The target was large ribosomal subunit protein bL21m from Piptocephalidaceae.

Target sequence: MSSSSSSLPADIQEAAQLLREQKNHYAVIEIMGRSFLVTKNDIVVVDHLRHAQVGDILEFDRIREIGSMDYTLYGKPVVDPRMVRVRATVIEEPKSSEIIKIKFKKRKNYHRRLRYRHHYTLLRISEVEMLPAN

Starting minibinder: GDDDDAIRAPLIEVSPEEMEALERAARAAGLNSARGRMEYQREQLRKPVDEVEGPDLVLVKHYFLAFRELQ

The two are predicted to dock like this:
């Protein structure tokens, strides 16, 4: 009567298989409302992640696209997270130097900007892959 | 029957000539890095994807010349 083995529609499983058979993948991930095109070993710069520290491994849950040389699977709005895995390692938490170009721009009149350093998190993409069918 | 016995996921095919045109358009827009061109091309392909009703996913067959450069 009912089967307990199906998890994804057959057409989507076929699409996933086409992608899975190709060697290298890219993904478009969404982090804090911004999209990033990533491949393995890329470095991505994001606004500081308060609860992450250097050495942490992050797995992204919002993957808008995953693709290869010949095929891309587009999510509407995201690809089912059971189909894809994108992970990164936090490698650095740099701070920018203070802002210094204030008087030269013709911004009518602005109050002096407080010297503030922007704090970032650098992520090195460690995995971009399709997950096996199940 | 009048229909196939299996419904495939929506597939959009982009010919190699269309992909080359997208690459040339990206360069004309000043996008000289492989990453920039790939970003442009993906965004152009997303437009027809957004128009497909139905499943939560759409498969696109393409040939990203810029992706080879990223490897």

All structures and binding changes here were computational predictions, not experimental observations.

## Step 1: P55A

The P55A variant looked like a better binder in the predictions than the running best, at this point the starting design. Position 55 lay in the loop leading into the binder's second strand, and both proline and alanine only grazed target K76. Elsewhere, binder V58 gained contact with target K76, and binder A9 with target I12. Removing the proline ring may have let the backbone settle more comfortably against the target. P55A was carried forward.

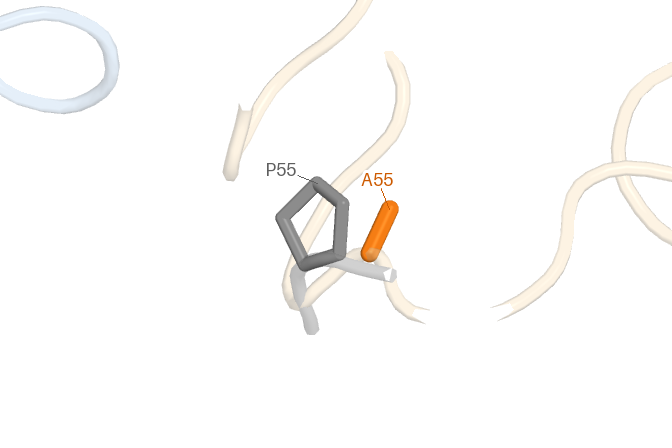
P55A, with no target residue near enough to draw; in close-ups the old side chain is gray, the new one orange and target residues blue. Here and below, any dashes link polar atoms that lie close in one sampled model; only those that persist from model to model count as bonds in the text.

## Step 2: L65Q

The L65Q variant was predicted to associate far less readily than the running best, and it could not be placed on the target with confidence. L65, in the binder's third helix, had made no consistent target contact, so the contacts did not explain the loss. The leucine may have supported the binder's own fold in a way that polar glutamine could not. It was retained.

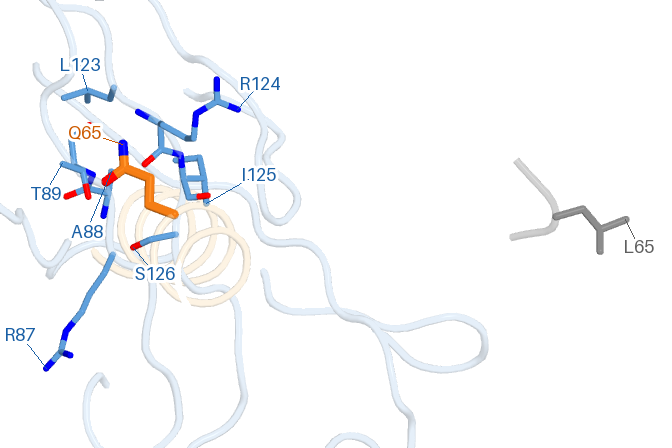
L65Q laid onto the earlier design's pose, with target R87, A88, T89 and L123 to S126.

## Step 3: I7P/M38F/L57Y

For I7P/M38F/L57Y, predicted affinity rose relative to the running best. In the binder's N-terminal loop, P7 gave up isoleucine's marginal contact with target D11. In the second helix, F38 lay against target Y26 and L37 as methionine had, but with a rigid aromatic face. On the second strand, Y57 kept leucine's contact with target I12 and exchanged V79 and M83 for D11 and L73.

Both rings plausibly suited these largely hydrophobic patches, though no single replacement could be credited. All three were kept.

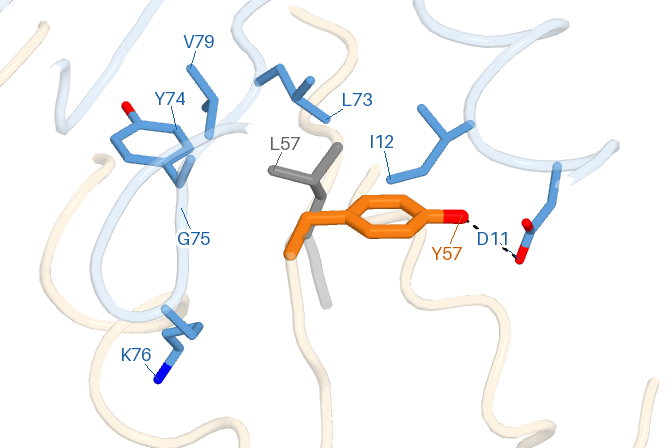
L57Y, with target D11, I12, L73 to K76 and V79.

## Step 4: V49A/Y63N/R68A

Placed in the running best, V49A/Y63N/R68A seemed inconsequential for predicted binding. A49, in the binder's second helix, preserved both valine's contact with target Y74 and its backbone hydrogen bond to K76. A68, in the third helix, still reached target M69. In the binder's loop, N63 only brushed target M69 and D70, whereas tyrosine had rested against M69.

Binder D50 gained a backbone hydrogen bond to target K76, and binder R8 lost a salt bridge with target D11. Gains and losses may have cancelled, and the set was not adopted.

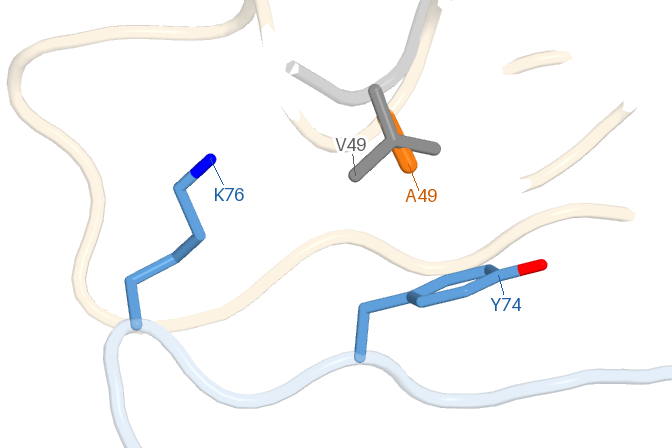
V49A, with target Y74 and K76.

## Step 5: F64V

In the F64V variant, the modelled interaction was greatly weakened. F64, in the loop before the binder's third helix, had leaned on target Y26 and shared a backbone hydrogen bond with target M69. Valine lost both and simply touched M69, while binder Y63 lost its own contact with that residue. A short, branched side chain probably could not span the distance to Y26. Phenylalanine stayed.

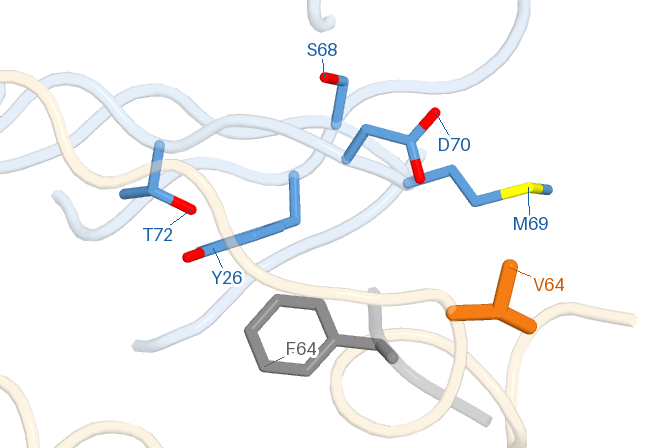
F64V, with target Y26, S68, M69, D70 and T72.

## Step 6: R46K/Y57F/H62N

The R46K/Y57F/H62N variant looked like a much worse binder than the running best in the predictions. In the binder's second helix, R46 had formed a salt bridge with target E65, albeit near the like-charged R64; lysine lay against target Y74 instead. F57, lacking the hydroxyl, kept target I12 and L73 but lost D11.

In the loop after the binder's strand, N62 retained histidine's hydrogen bonds to target M69, D70 and T72 and added one to the S68 backbone, but no longer nestled against D70. Preserving those bonds was evidently not enough, although the blame could not be divided. All three were discarded.

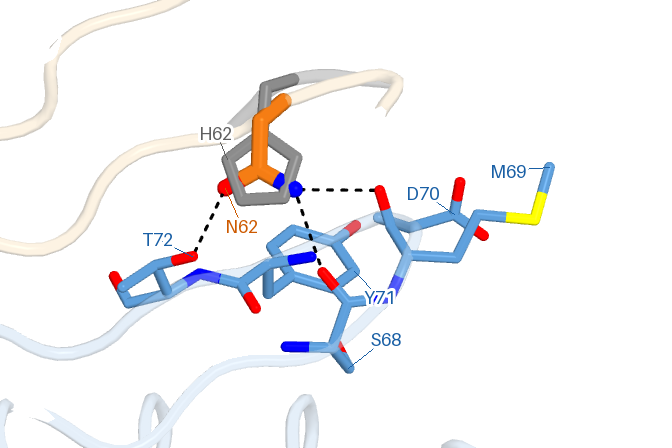
H62N, with target S68 through T72.

## Step 7: Y63P

The Y63P variant was predicted to associate less readily than the running best. Proline barely reached target M69 and D70, and the binder's loop changed partners. F64 lost target Y26 and moved its backbone hydrogen bond from target M69 to D70, while binder L65 took over the bond to M69. Proline's constrained backbone probably caused this shift, on top of the lost tyrosine contact. The replacement was dropped.

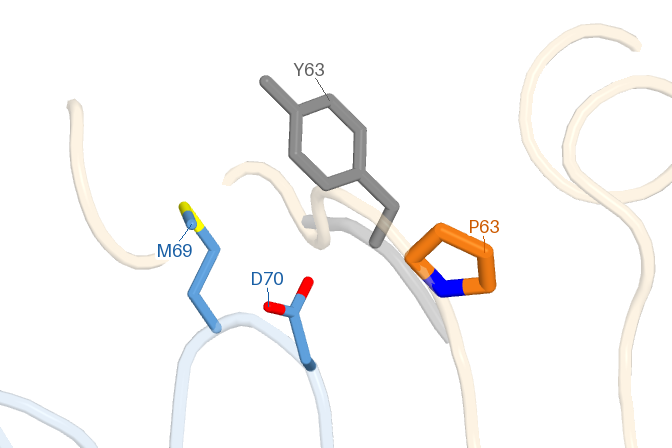
Y63P, with target M69 and D70.

## Step 8: Y63N

For Y63N alone, predicted affinity fell relative to the running best. As in step 4, asparagine only skimmed target M69 and D70, and the salt bridge from binder R8 to target D11 disappeared. Together with the proline result, this suggested that nonpolar contact with M69 was useful here. It also implied that the other replacements in step 4 had offset a cost. Y63 remained.

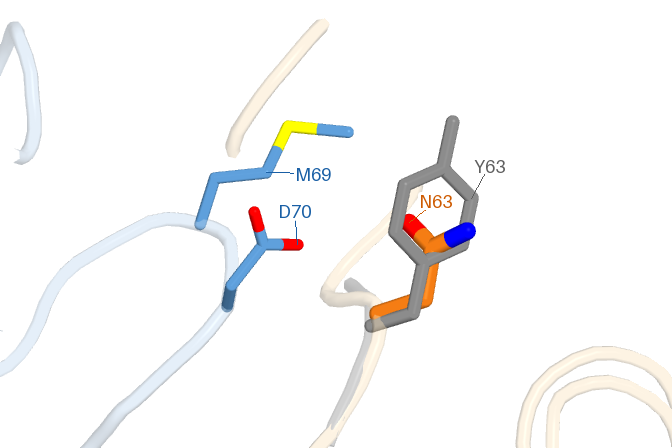
Y63N, with target M69 and D70.

## Step 9: E39F/A55Q/F64M

It seemed that E39F/A55Q/F64M was strongly unfavorable to predicted binding. F39, in the binder's second helix, was as marginal against target L37 as glutamate had been, and Q55 stayed at the fringe of target K76. M64 kept the backbone hydrogen bond with target M69 but lost Y26, as did binder R42.

The resemblance to F64V made the missing ring the likeliest cause, though it was not isolated here. None of the three was kept.

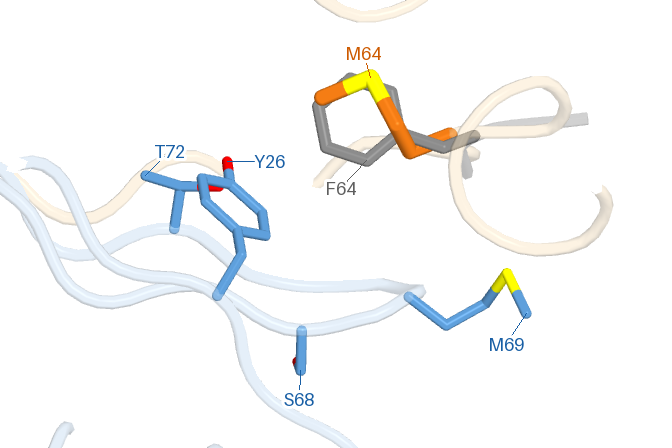
F64M, with target Y26, S68, M69 and T72.

## Step 10: A9L/V49A/L70M

In the A9L/V49A/L70M variant, the predicted interaction was strengthened. Neither A9, in the binder's N-terminal loop, nor L70, in its third helix, had held a lasting target contact. L9 now sat against D11 and I12 on a target helix and made a backbone hydrogen bond to D11, while binder M70 reached target T39. A49 again preserved valine's contacts with target Y74 and K76.

Binder F38 also gained target T39, and binder D50 a backbone hydrogen bond to target K76. The longer side chains at 9 and 70 plausibly extended the interface, but their contributions were not separated. This became the running best.

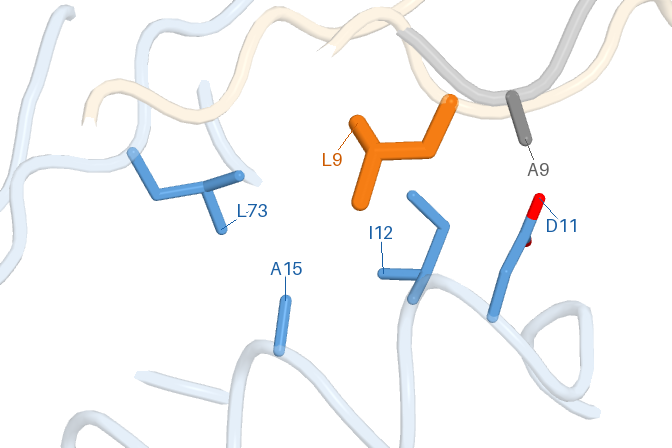
A9L, with target D11, I12, A15 and L73.

## Step 11: F67L

The F67L variant looked like a worse binder than the running best in the model. From the binder's third helix, F67 had covered target N24, H25, Y26 and S68, whereas leucine reached only the last two. Hydrophobicity alone was apparently insufficient, and the ring's breadth probably mattered for reaching the target loop at N24 and H25. F67 was retained.

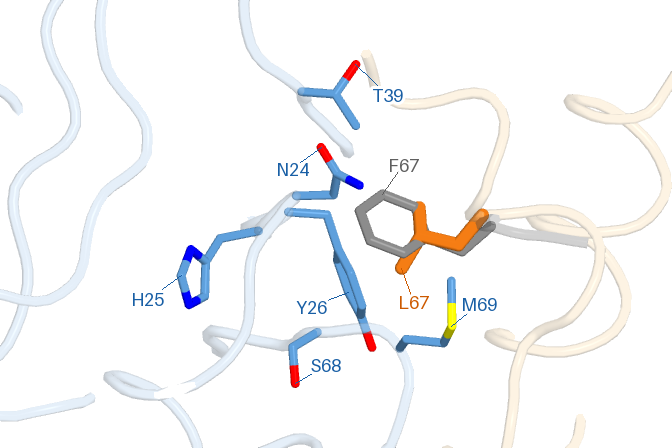
F67L, with target N24, H25, Y26, T39, S68 and M69.

## Step 12: R8K/A55P/Y57L

The R8K/A55P/Y57L variant was expected to associate far less readily than the running best. Binder positions 8 and 55 remained peripheral to target D11 and K76, respectively. In the running best, Y57 lay among target I12, L73, G75, V79 and M83 and hydrogen-bonded to the D80 backbone. Leucine kept only I12 and V79, and binder L9 also lost I12.

Losing the tyrosine probably hurt, but the returning proline also undid the gain of step 1, so the cause may have been shared. The set was rejected.

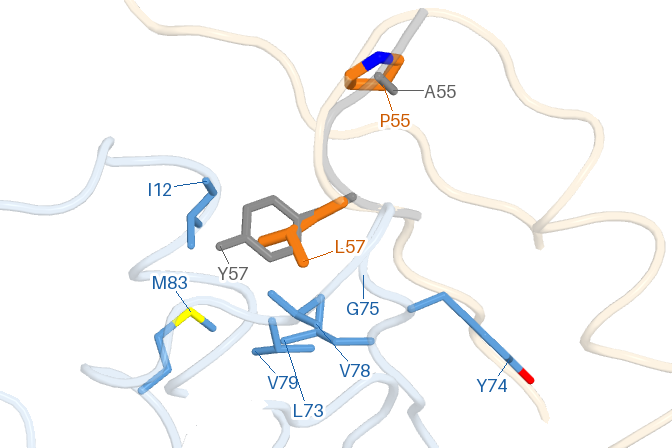
Y57L and A55P, with target I12, L73, Y74, G75, V78, V79 and M83.

## Step 13: F38N/Y57L/F67Q

For F38N/Y57L/F67Q, predicted affinity fell sharply, and no reliable bound arrangement emerged. The variant removed three binder rings: F38 from target Y26, L37 and T39, Y57 from the patch around target I12 and L73, and F67 from target N24 to Y26. With two polar amides and a smaller leucine in their place, too little hydrophobic surface may have remained to anchor the binder. The running best was unchanged.

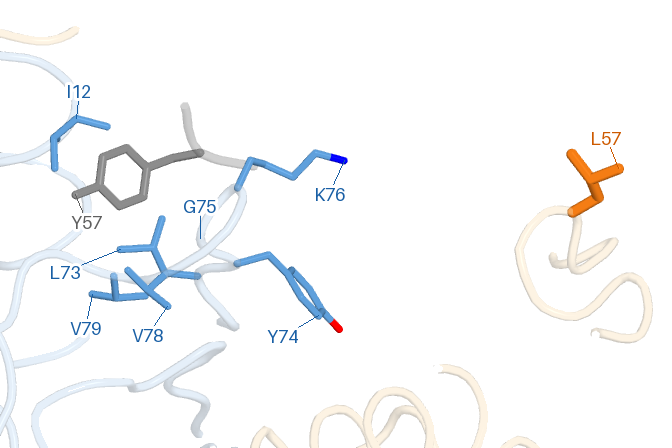
Y57L laid onto the earlier design's pose, with target I12, L73 to K76, V78 and V79.

## Step 14: P48M/Y63T/R68A

The P48M/Y63T/R68A combination seemed to make no real difference to predicted binding. Position 48, in the binder's second helix, stayed clear of the target with either side chain. Binder T63 and A68 both maintained contact with target M69. Unlike asparagine or proline, threonine thus held that contact, perhaps through its methyl group, although it was never tried alone. Nothing was carried forward.

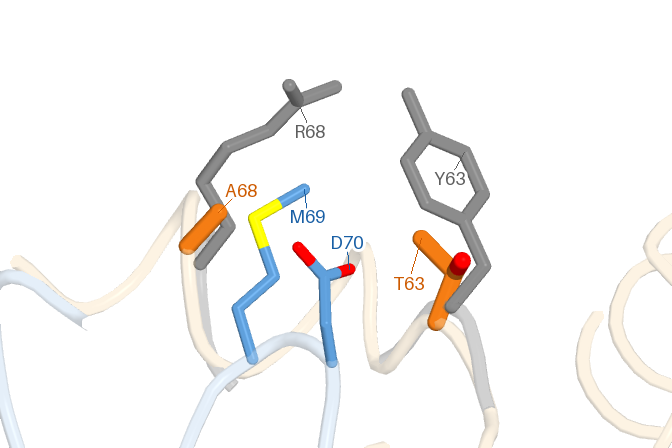
Y63T and R68A, with target M69 and D70.

## Step 15: F38Y

In the F38Y variant, the computed interaction was greatly weakened. Tyrosine still met target Y26 and L37, but both it and binder M70 lost target T39. That contact also vanished in step 14 without a net penalty, so it hardly explained the size of the drop. Possibly the added hydroxyl was crowded, or buried without a hydrogen-bond partner. F38 stayed.

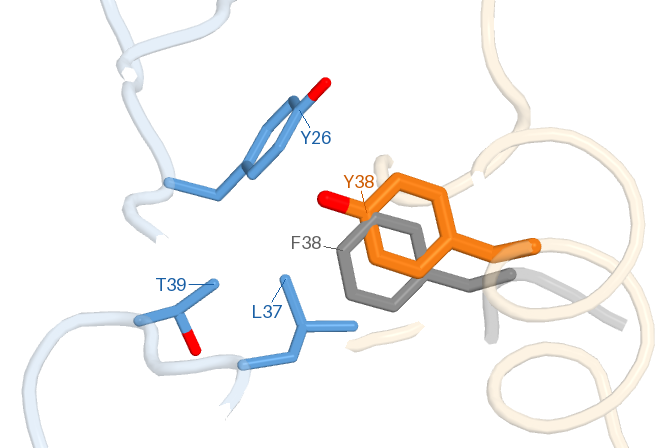
F38Y, with target Y26, L37 and T39.

## Step 16: V52W

The V52W variant looked like neither a better nor a worse binder than the running best in the predictions. This binder loop residue hydrogen-bonded to target K76 through its backbone, which tryptophan did equally well. The large ring found no additional target contact, and the replacement was not adopted.

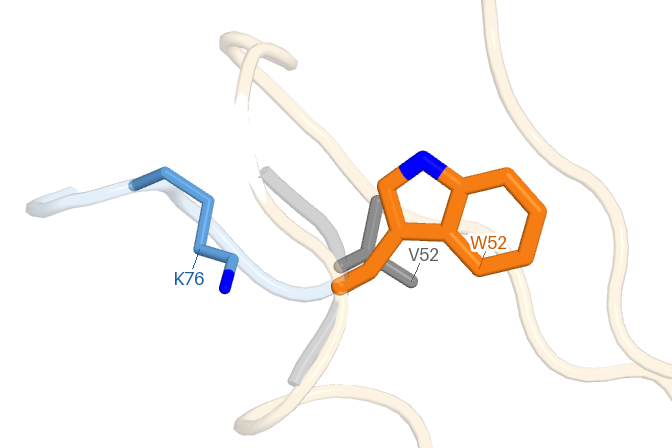
V52W, with target K76.

## What the predictions favored

The best design overall came from step 10 and carried I7P/A9L/M38F/V49A/P55A/L57Y/L70M. It had a confidently modelled interface and was predicted to bind far better than the start.

Final sequence: GDDDDAPRLPLIEVSPEEMEALERAARAAGLNSARGRFEYQREQLRKPADEVEGADYVLVKHYFLAFREMQ

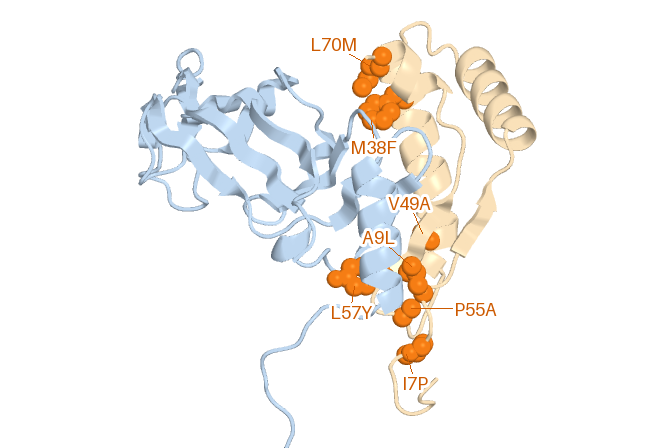
The final complex, with the target pale blue, the binder pale orange and side chains that differ from the start as orange spheres.

The predictions favored a binder that paired its strand with the target's, through backbone hydrogen bonds from binder D56, V58 and V60 to target K76, Y74 and T72, continued by binder H62 and F64 to target D70 and M69. Binder R35 and R42 added salt bridges to target D42 and E65, though neither was varied.

Around target Y26, the preference was for phenylalanine at binder positions 38, 64 and 67. Over the target's I12 and L73 patch, the better designs had tyrosine at 57, joined in the best by leucine at 9, although neither was tested alone. Alanine was preferred to proline at 55, and position 63 appeared to need a side chain that touched target M69. Binder positions 48, 49, 52 and 68 looked tolerant of the replacements tried.

The predictions argued against smaller or nonaromatic side chains at 64 and 67, a hydroxyl on the ring at 38, proline or asparagine at 63, and glutamine in place of L65, even though that leucine had no steady contact with the target.